The starting design was an antibody Fv directed at a PemK/MazF family toxin of a type II toxin-antitoxin system from Schaedlerella arabinosiphila. It sat with all three heavy-chain CDRs against a short stretch of the toxin and two light-chain CDRs alongside. Every structure and outcome here was computed, so each verdict reflects a model's assessment of the interface and not a binding experiment.

Target sequence, possibly a single domain: MTPFYDSKKCINSFKRRPVLITGGPRNNDYTILPVSTITRKENIDPDFDVKVEPEQYPNINLDRISYIRTHKQTIVHQSSLSKEIGDLKTEYEELYLLVLEKLEEFNKRMMDDAF

Starting Fv: VH: QVQLTESGPGLVAPSQSLSITCTVSGFSITDHAVHWVRQPPGKGLEWLVVIYSMGTKNYNSALKSRLSISKDNSKSQVFLKMNSLQTDDTAMYYCARMMNSHYWGQGTTLTVSS VL: DIELTQSPATLSVTPGDSVSLSCRASQSISNRLHWYQQKSHESPRLLIKYASILESGIPSRFSGSGSGTDFTLSINSVETEDFGMYFCQQAYKKSPTFGGGTKLEIK

A model of the two together, with the target as the first chain:
């Protein structure tokens, strides 16, 4: 899990969200997928959001039903990462491989669209 | 408000099957797992089985051959079946939600006796 | 399976006493331990989650501590309503297990 702060100066907001690291480091940058609670069902992507029920995966320290958003890959500097809360690849390999499959599928779609 | 309510047969003869129903309100069983836990008279709690929000199941390994669980999302009901009952299956049977806030039903008593 | 051993089995106290109940796990479970109270003829009631987090609506005289294998539930100044059974439960594995319980009874 990696917290991040809202960088806008006029708002003293703190937003802490888990992320799944899928790549790096490369010059202290990591490729990540956001992990989010999604309260409105219409915002769930049926193809690319991977549901994680915490009682099924207790050793990644999620406390609410969450979604790994494989269509929202981003790059963050290591300074935006604070505390490792689990190791999905090692603890829950089947779930990790499903996430990678969805990420690959999305990336292929993006490349096809770009061509 | 969240509520879980168990209903079952009360008294069953040995070698027969148990069927009990958990009816929930105040949350969706498509959003939360539901557990079954039993408690023999004067004894501790024994976890039996869970059905997760997406329908995946996990069983107490010692009882797995006798247990089945299913649910009907549209009726907000979870069903437990246990086969080959013996007198030591006599217990209070609870359904429960065990994530975020924890909620337990009041339980339903099963007595296995001839 | 992870075994949880609770001690003592019975604790006889006078209202106003402060007490500690022990739960020991057969392997490290990090902080993934919950405490329940169960009064006669009632369903279990969550008191403490993740070793030390007080559940909403639970009196502040209850507290939890520990991590790894050794966990403690403390009741500061026991009240008459606190008598009953106390169970620990691990949430470290998919298959939760419960301790055998500690009976808190009036002396």
């Amino acid at each position: 899990m990696t917290p991040f702060y809202d960088s806008k100066k006029c708002i003293n907001s703190f937003k802490r969200r888990p992320v799944l690291i899928t790549g790096g480091p490369r010059n202290n940058d990591y490729t990540i997928l956001p992990v989010s609670t999604i309260t409105r069902k219409e915002n769930i992507d049926p193809d690319f959001d991977v549901k994680v029920e915490p009682e099924q995966y207790p050793n990644i320290n999620l406390d609410r039903i969450s979604y790994i958003r494989t269509h929202k890959q981003t790059i963050v500097h290591q300074s935006s990462l604070s505390k490792e809360i689990g190791d999905l690849k090692t603890e829950y390999e089947e779930l990790y491989l499903l996430v990678l499959e969805k990420l690959e599928e999305f990336n292929k779609r993006m490349m096809d669209d770009a061509f | 408000q969240v509520q879980l309510t168990e209903s079952g047969p009360g008294l069953v003869a040995p070698s027969q099957s148990l069927s009990i129903t958990c009816t929930v309100s105040g949350f969706s069983i498509t959003d939360h797992a539901v557990h079954w836990v039993r408690q023999p008279p004067g004894k501790g709690l024994e976890w039996l089985v869970v059905i997760y929000s997406m329908g995946t199941k996990n069983y107490n390994s010692a009882l797995k051959s006798r247990l089945s669980i299913s649910k009907d999302n549209s009726k907000s009901q979870v069903f437990l079946k246990m086969n080959s009952l013996q007198t030591d299956d006599t217990a209070m049977y609870y359904c429960a939600r065990m994530m975020n806030s924890h909620y337990w039903g009041q339980g339903t008593t099963l007595t296995v006796s001839s | 399976d992870i075994e949880l051993t609770q001690s003592p089995a019975t604790l006889s106290v006078t209202p106003g006493d402060s007490v500690s109940l022990s739960c020991r796990a057969s392997q490290s479970i990090s902080n993934r331990l919950h405490w329940y109270q169960q009064k006669s003829h009632e369903s279990p009631r969550l008191l403490i989650k993740y070793a030390s987090i007080l559940e909403s609506g639970i009196p502040s005289r209850f507290s939890g501590s520990g991590s790894g294998t050794d966990f403690t539930l403390s009741i500061n100044s026991v009240e008459t309503e606190d008598f009953g059974m106390y169970f620990c439960q691990q949430a470290y594995k998919k298959s939760p297990t419960f301790g055998g319980g500690t009976k808190l009874e009036i002396k």

Residues are numbered sequentially along each chain, not by an antibody convention. Heavy-chain Thr30, Ala33, His35 and Ser53 formed hydrogen bonds across target Lys51, Glu53 and Glu55, and heavy-chain Met99 rested on target Pro54 and Glu55. Light-chain Arg32, Tyr92 and Lys94 met target Asn61, Asn59 and Gln56, respectively. Each mutant was built on and compared with the baseline, the best design up to that point.

The first mutant, heavy-chain Tyr52Phe, removed the hydroxyl from a CDR-H2 ring lying against target Glu53, Glu55 and Gln56. It ranked higher and became the baseline. Phenylalanine kept all three contacts, suggesting that the ring mattered and the hydroxyl was dispensable. Heavy-chain Asp31 gained a salt bridge to target Lys41 and a backbone hydrogen bond to Lys51, and heavy-chain His32 reached target Ile65, although heavy-chain Met54 left target Lys51.

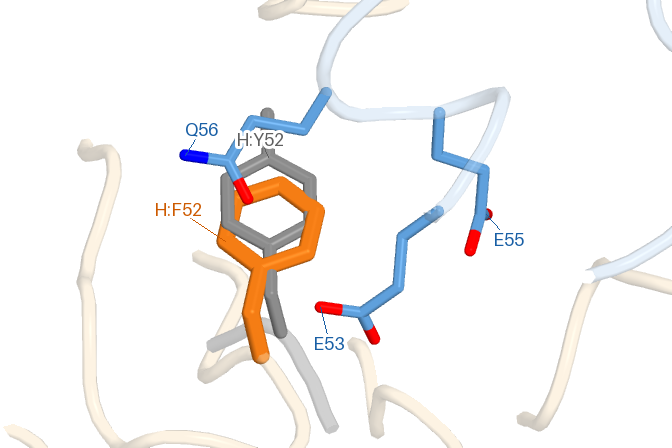
Heavy-chain Tyr52Phe beside target Glu53, Glu55 and Gln56, with the old side chain gray, the new one orange and target residues blue. Here and below, any dashes link polar atoms that lie close in one sampled model; the discussion ignores those that don't recur across predictions.

Heavy-chain Ser53Val was paired with light-chain Tyr50Thr. The serine had hydrogen-bonded to target Lys51 and Glu53, while the CDR-L2 tyrosine lay against target Asp63. The pair scored far below the baseline, and the model could not place the antibody reliably. Valine has no hydroxyl and threonine has little reach, so either mutation could have been responsible.

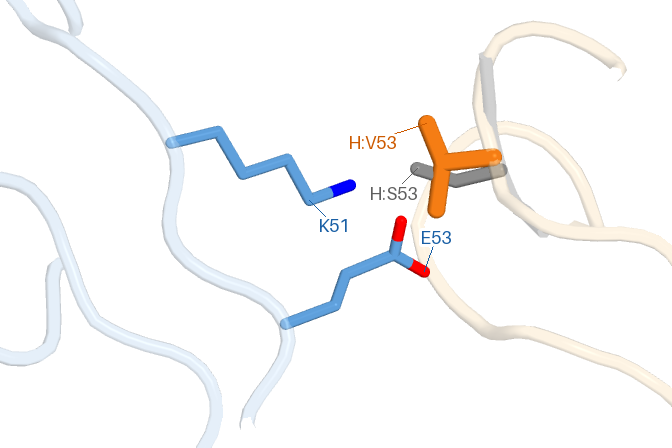
Heavy-chain Ser53Val with target Lys51 and Glu53.

Heavy-chain His32Tyr and light-chain Tyr92Asn changed a CDR-H1 residue touching target Ile65 and a CDR-L3 residue that by now only grazed target Pro58 and Asn59. Together they were predicted to be harmless, but were not retained. Both new residues kept those contacts, suggesting some latitude at these positions, though heavy-chain His35 lost its packing against target Glu55.

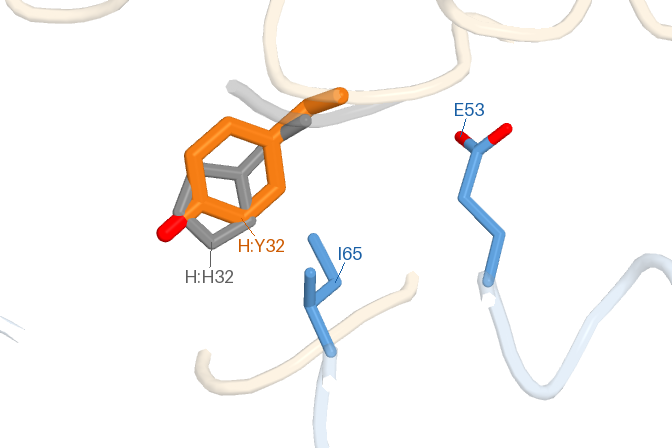
Heavy-chain His32Tyr near target Glu53 and Ile65.

Heavy-chain Asp31Thr replaced the CDR-H1 residue that bridged to target Lys41 and bonded through its backbone to Lys51. The result was a large predicted loss, with no dependable binding mode. Threonine cannot form the salt bridge, but without a reliable structure the cause remained uncertain.

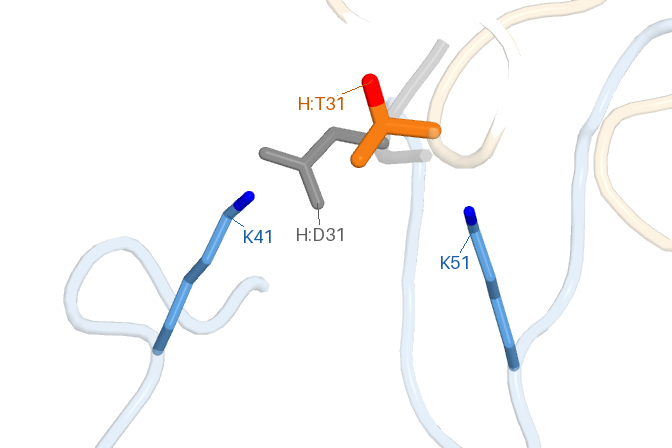
Heavy-chain Asp31Thr with target Lys41 and Lys51.

Heavy-chain Ser28Tyr and Ser53Tyr put rings in place of two serines, one skimming target Lys41 and the other bonded to Lys51 and Glu53. This mutant ranked far lower, and its placement was uncertain. Crowding at the closely engaged position 53 was plausible, though the mutations were not separated.

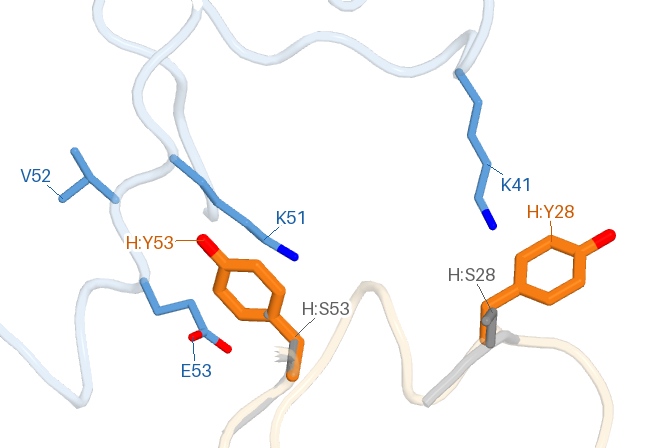
Heavy-chain Ser53Tyr and Ser28Tyr around target Lys41, Lys51 and Glu53.

Heavy-chain Phe52Leu and light-chain Tyr92Trp exchanged the ring on target Glu53, Glu55 and Gln56 for a branched chain and enlarged the residue beside Pro58 and Asn59. The combination was predicted to diminish binding sharply. No trustworthy complex emerged, perhaps because leucine lacked a flat face or because tryptophan was too bulky.

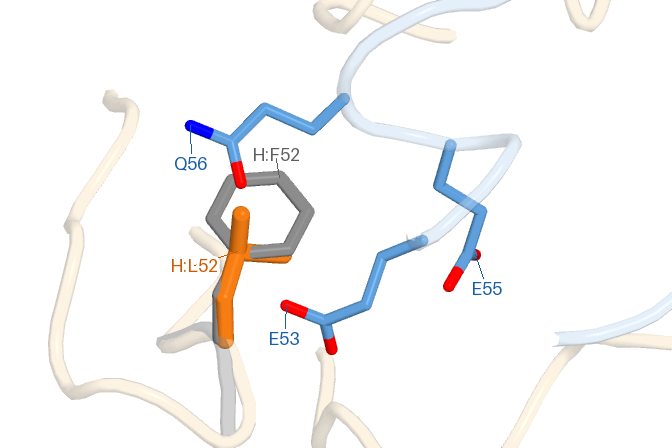
Heavy-chain Phe52Leu beside target Glu53, Glu55 and Gln56.

Heavy-chain Asn100Thr, in CDR-H3, came with light-chain Tyr50Asn. The original residues had hydrogen-bonded to the backbone of target Ile65 and rested on Asp63, respectively. The mutant scored far below the baseline and could not be positioned with confidence. Both replacements were shorter and may have fallen short of this target loop.

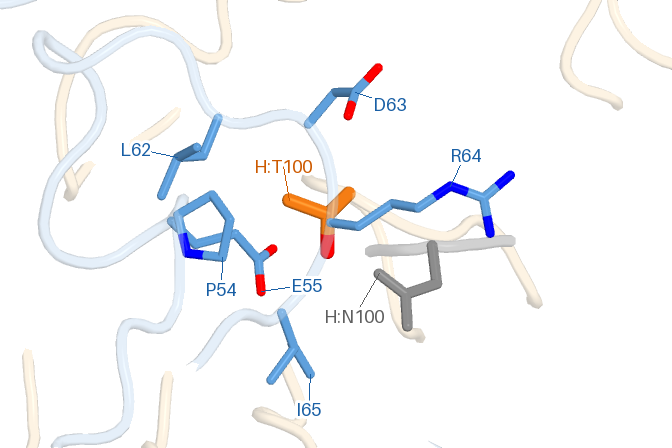
Heavy-chain Asn100Thr near target Asp63, Arg64 and Ile65.

Heavy-chain Ser53Thr and Asn100Ser made modest changes to the residues bonded to target Lys51 and Glu53 and to the Ile65 backbone. They were predicted to be very harmful, leaving the binding mode unresolved. Both remained capable of hydrogen bonding, so an extra methyl at 53 or reduced reach at 100 may have spoiled the geometry.

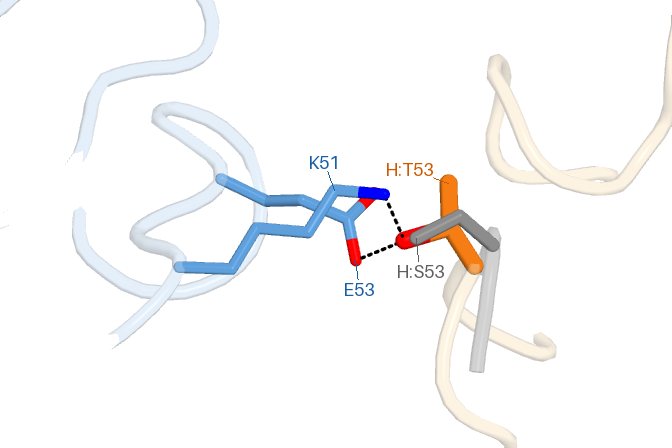
Heavy-chain Ser53Thr with target Lys51 and Glu53.

Heavy-chain Ser28Pro and Ser53Arg revisited the serines at the edge of target Lys41 and against Lys51 and Glu53. A large predicted loss followed, with no credible arrangement of the complex. Arginine could in principle pair with target Glu53, but it is long and would bring positive charge near Lys51; proline might also have distorted CDR-H1.

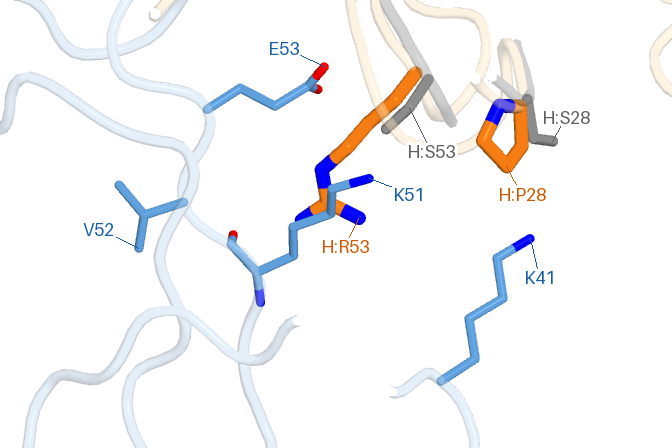
Heavy-chain Ser53Arg and Ser28Pro around target Lys41, Lys51 and Glu53.

Heavy-chain Phe52Met changed only the ring covering target Glu53, Glu55 and Gln56. It ranked lower, and the model was unsure where the antibody sat. Methionine is hydrophobic but flexible, so the comparison suggested that this surface preferred a rigid aromatic face.

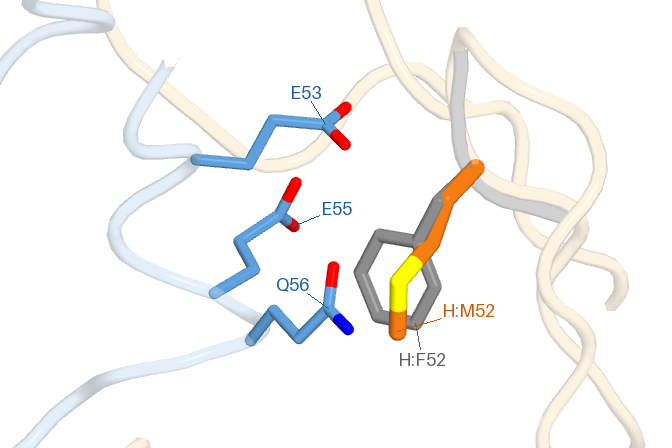
Heavy-chain Phe52Met beside target Glu53, Glu55 and Gln56.

Heavy-chain Asn100Glu and light-chain Tyr92Ser altered the partner of the target Ile65 backbone and the residue brushing Pro58 and Asn59. This was a predicted gain, and both mutations entered the baseline. Glutamate kept the backbone hydrogen bond and also lay against target Arg64, while serine stayed peripheral. Light-chain Arg32 gained a salt bridge to target Asp63, and heavy-chain His35 lost its packing on target Glu55. A longer, acidic side chain beside an arginine offered a reasonable explanation, although neither mutation was tested alone.

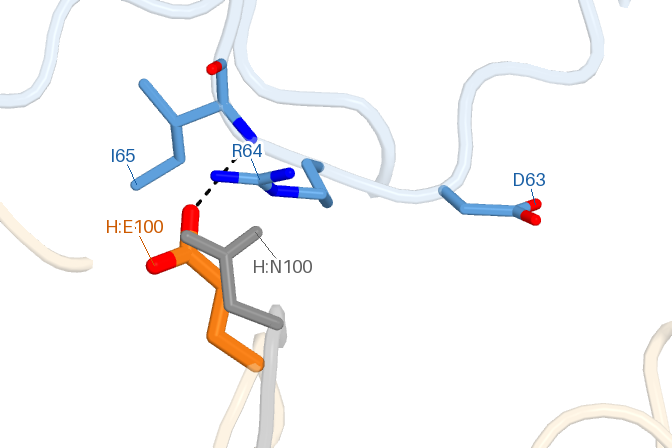
Heavy-chain Asn100Glu with target Asp63, Arg64 and Ile65.

Heavy-chain Ala33Tyr was combined with light-chain Tyr50Leu. The alanine's backbone had bonded to target Glu53, and the tyrosine now both lay on Asp63 and bonded to its backbone. The mutant ranked far lower, without a reliable structure. A ring might not fit where alanine approached so closely, and leucine could not supply the tyrosine's hydrogen bond.

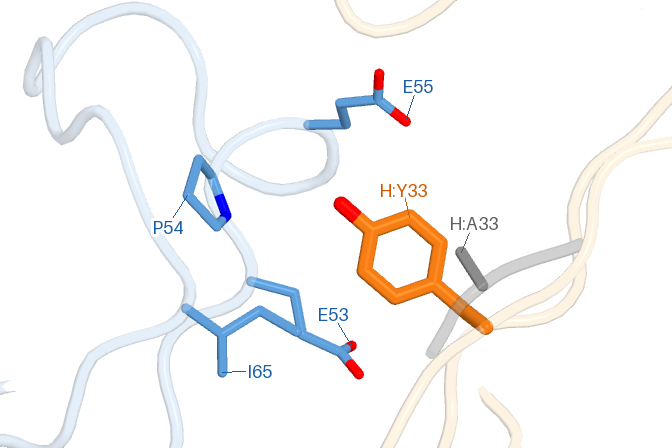
Heavy-chain Ala33Tyr near target Glu53, Pro54, Glu55 and Ile65.

Heavy-chain Met54Asp and light-chain Ser30Arg changed a CDR-H2 residue in slight contact with target Glu53 and a CDR-L1 residue with no consistent partner. They were predicted to boost binding greatly, and both were carried forward. Arginine lay along target Asn61 and hydrogen-bonded to it and to the Pro58 backbone, apparently reaching what serine could not. Aspartate sat close to the like charge of target Glu53. The new contacts pointed to the arginine, but the pair did not establish its share.

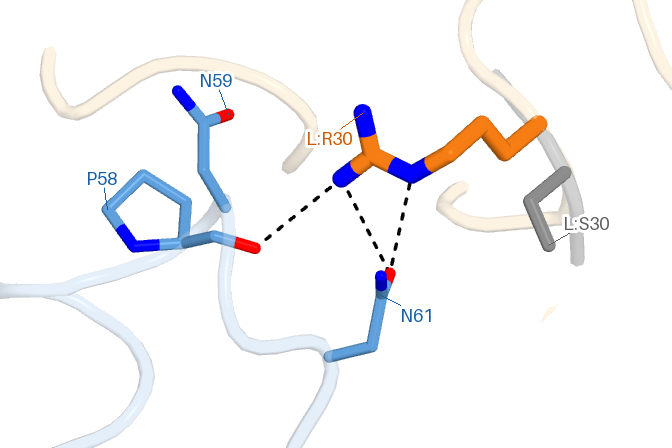
Light-chain Ser30Arg with target Pro58, Asn59 and Asn61.

Heavy-chain Asp54Thr then removed that negative charge from beside target Glu53. It scored below the baseline. Threonine only grazed target Glu53 and Gln56. The contacts did not explain why aspartate was preferred, since relieving repulsion would ordinarily be expected to help.

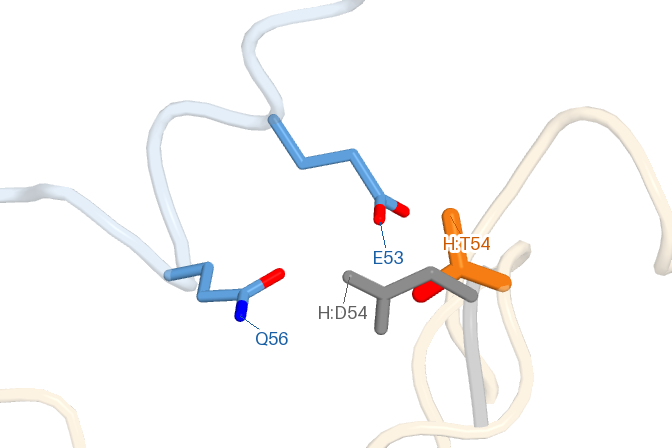
Heavy-chain Asp54Thr near target Glu53 and Gln56.

Light-chain Arg32Lys kept the charge of a CDR-L1 residue that rested on target Asn61, bonded to the Leu62 backbone and formed a salt bridge with Asp63. The mutation was predicted to be harmful. Lysine made only glancing contact with target Pro58, Asn61 and Leu62, and heavy-chain Met99 lost contact with target Ile65. Arginine's broad guanidinium group could apparently serve several partners at once, as a single amine could not.

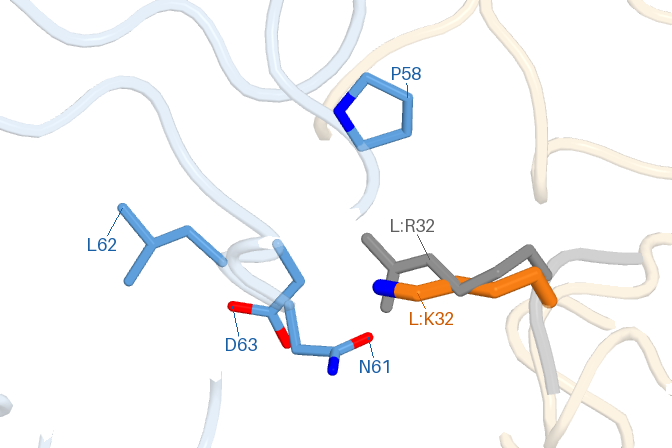
Light-chain Arg32Lys with target Pro58, Asn61, Leu62 and Asp63.

Heavy-chain Asp31Val returned to the residue engaging target Lys41 and Lys51. It ranked about level with the baseline and was not adopted. The backbone bond to target Lys51 survived, while the salt bridge and the contact of heavy-chain Met99 with target Ile65 disappeared. The bridge therefore seemed dispensable here. The contacts did not explain the contrast with the similarly shaped threonine, which had been tested on an earlier baseline.

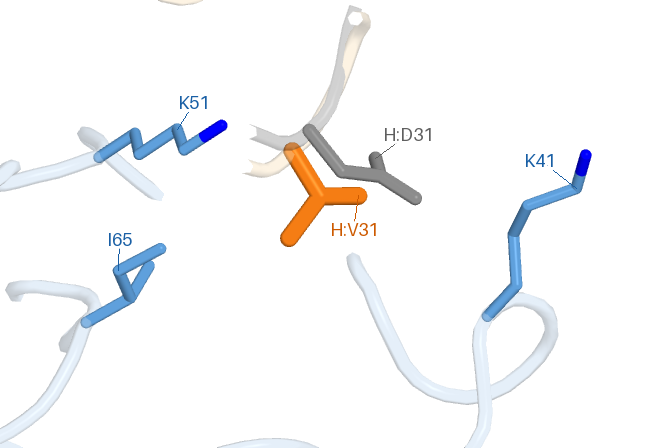
Heavy-chain Asp31Val near target Lys41, Lys51 and Ile65.

Heavy-chain Ser28Asp put an acid where serine had skimmed target Lys41. The mutation was predicted to be neutral, and serine stayed. Aspartate did form a salt bridge, but target Lys41 already had a partner in heavy-chain Asp31, and another charge pair at the rim may have added little.

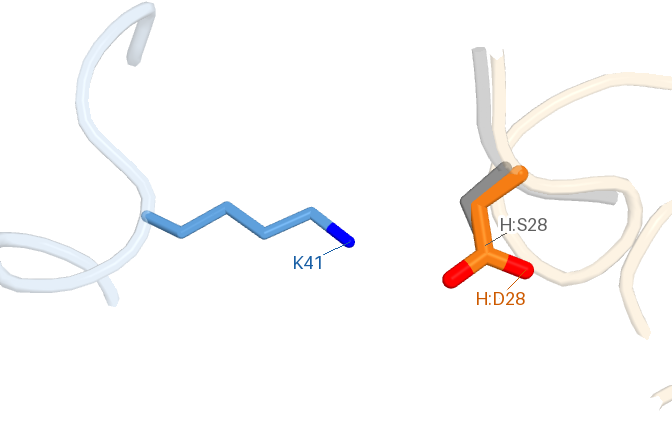
Heavy-chain Ser28Asp with target Lys41.

Light-chain Tyr50Arg replaced the ring that lay on target Asp63 and hydrogen-bonded to its backbone. The outcome was a predicted loss. Arginine stayed against Asp63 and formed a salt bridge, but the backbone bond vanished, as did the bond from light-chain Arg32 to target Leu62 and the contact of heavy-chain Met99 with target Ile65. The new charge pair apparently did not compensate for disturbing this network.

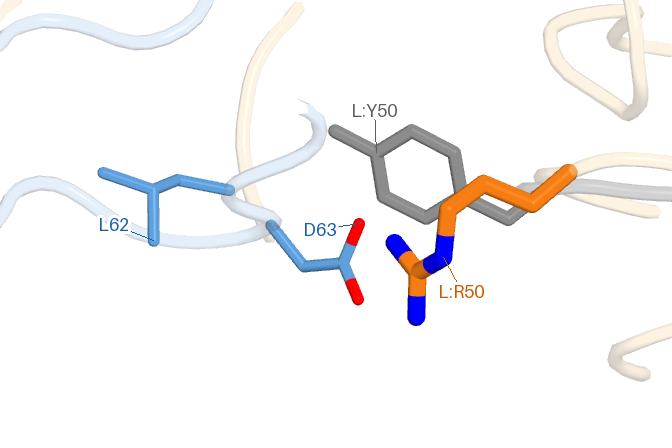
Light-chain Tyr50Arg with target Leu62 and Asp63.

The best design overall carried heavy-chain Tyr52Phe, Met54Asp and Asn100Glu with light-chain Ser30Arg and Tyr92Ser. It ranked far higher than the start, and its interface was modelled with confidence.

Final Fv: VH: QVQLTESGPGLVAPSQSLSITCTVSGFSITDHAVHWVRQPPGKGLEWLVVIFSDGTKNYNSALKSRLSISKDNSKSQVFLKMNSLQTDDTAMYYCARMMESHYWGQGTTLTVSS VL: DIELTQSPATLSVTPGDSVSLSCRASQSIRNRLHWYQQKSHESPRLLIKYASILESGIPSRFSGSGSGTDFTLSINSVETEDFGMYFCQQASKKSPTFGGGTKLEIK

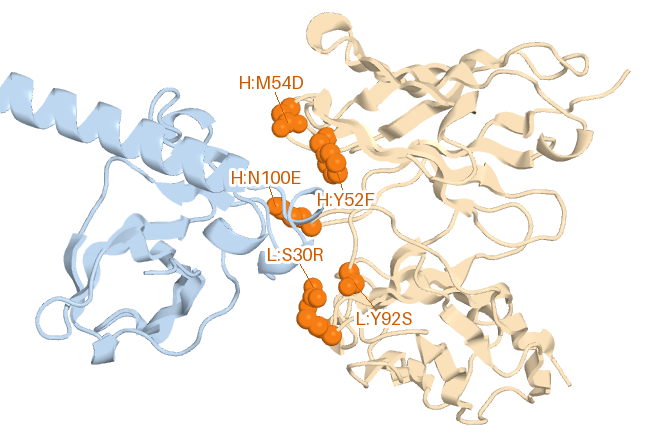
The whole final complex, with the target pale blue, the binder pale orange and side chains that differ from the start as orange spheres.

Taken together, the predictions favored a binder that held the target from Lys51 to Ile65 with both chains. Against target Lys51 to Gln56, they favored heavy-chain Phe52 for its flat ring, small Ala33 and Ser53 for close hydrogen bonding, and, for unclear reasons, aspartate over threonine at 54. Against target Pro58 to Ile65, they favored long arginines at light-chain 30 and 32, tyrosine at light-chain 50 and glutamate at heavy-chain 100, all of which reached the target backbone. Light-chain 92 accepted smaller residues, and salt bridges to target Lys41 offered little in the later baseline.

The predictions argued against non-aromatic residues at heavy-chain 52, threonine at heavy-chain 31, lysine at light-chain 32 and arginine at light-chain 50. They also discouraged enlarging heavy-chain 33 or 53 and shortening heavy-chain 100, although that evidence came only from paired mutations. On this surface, side chains with the shape and reach to make several contacts were generally favored over simple charge matching.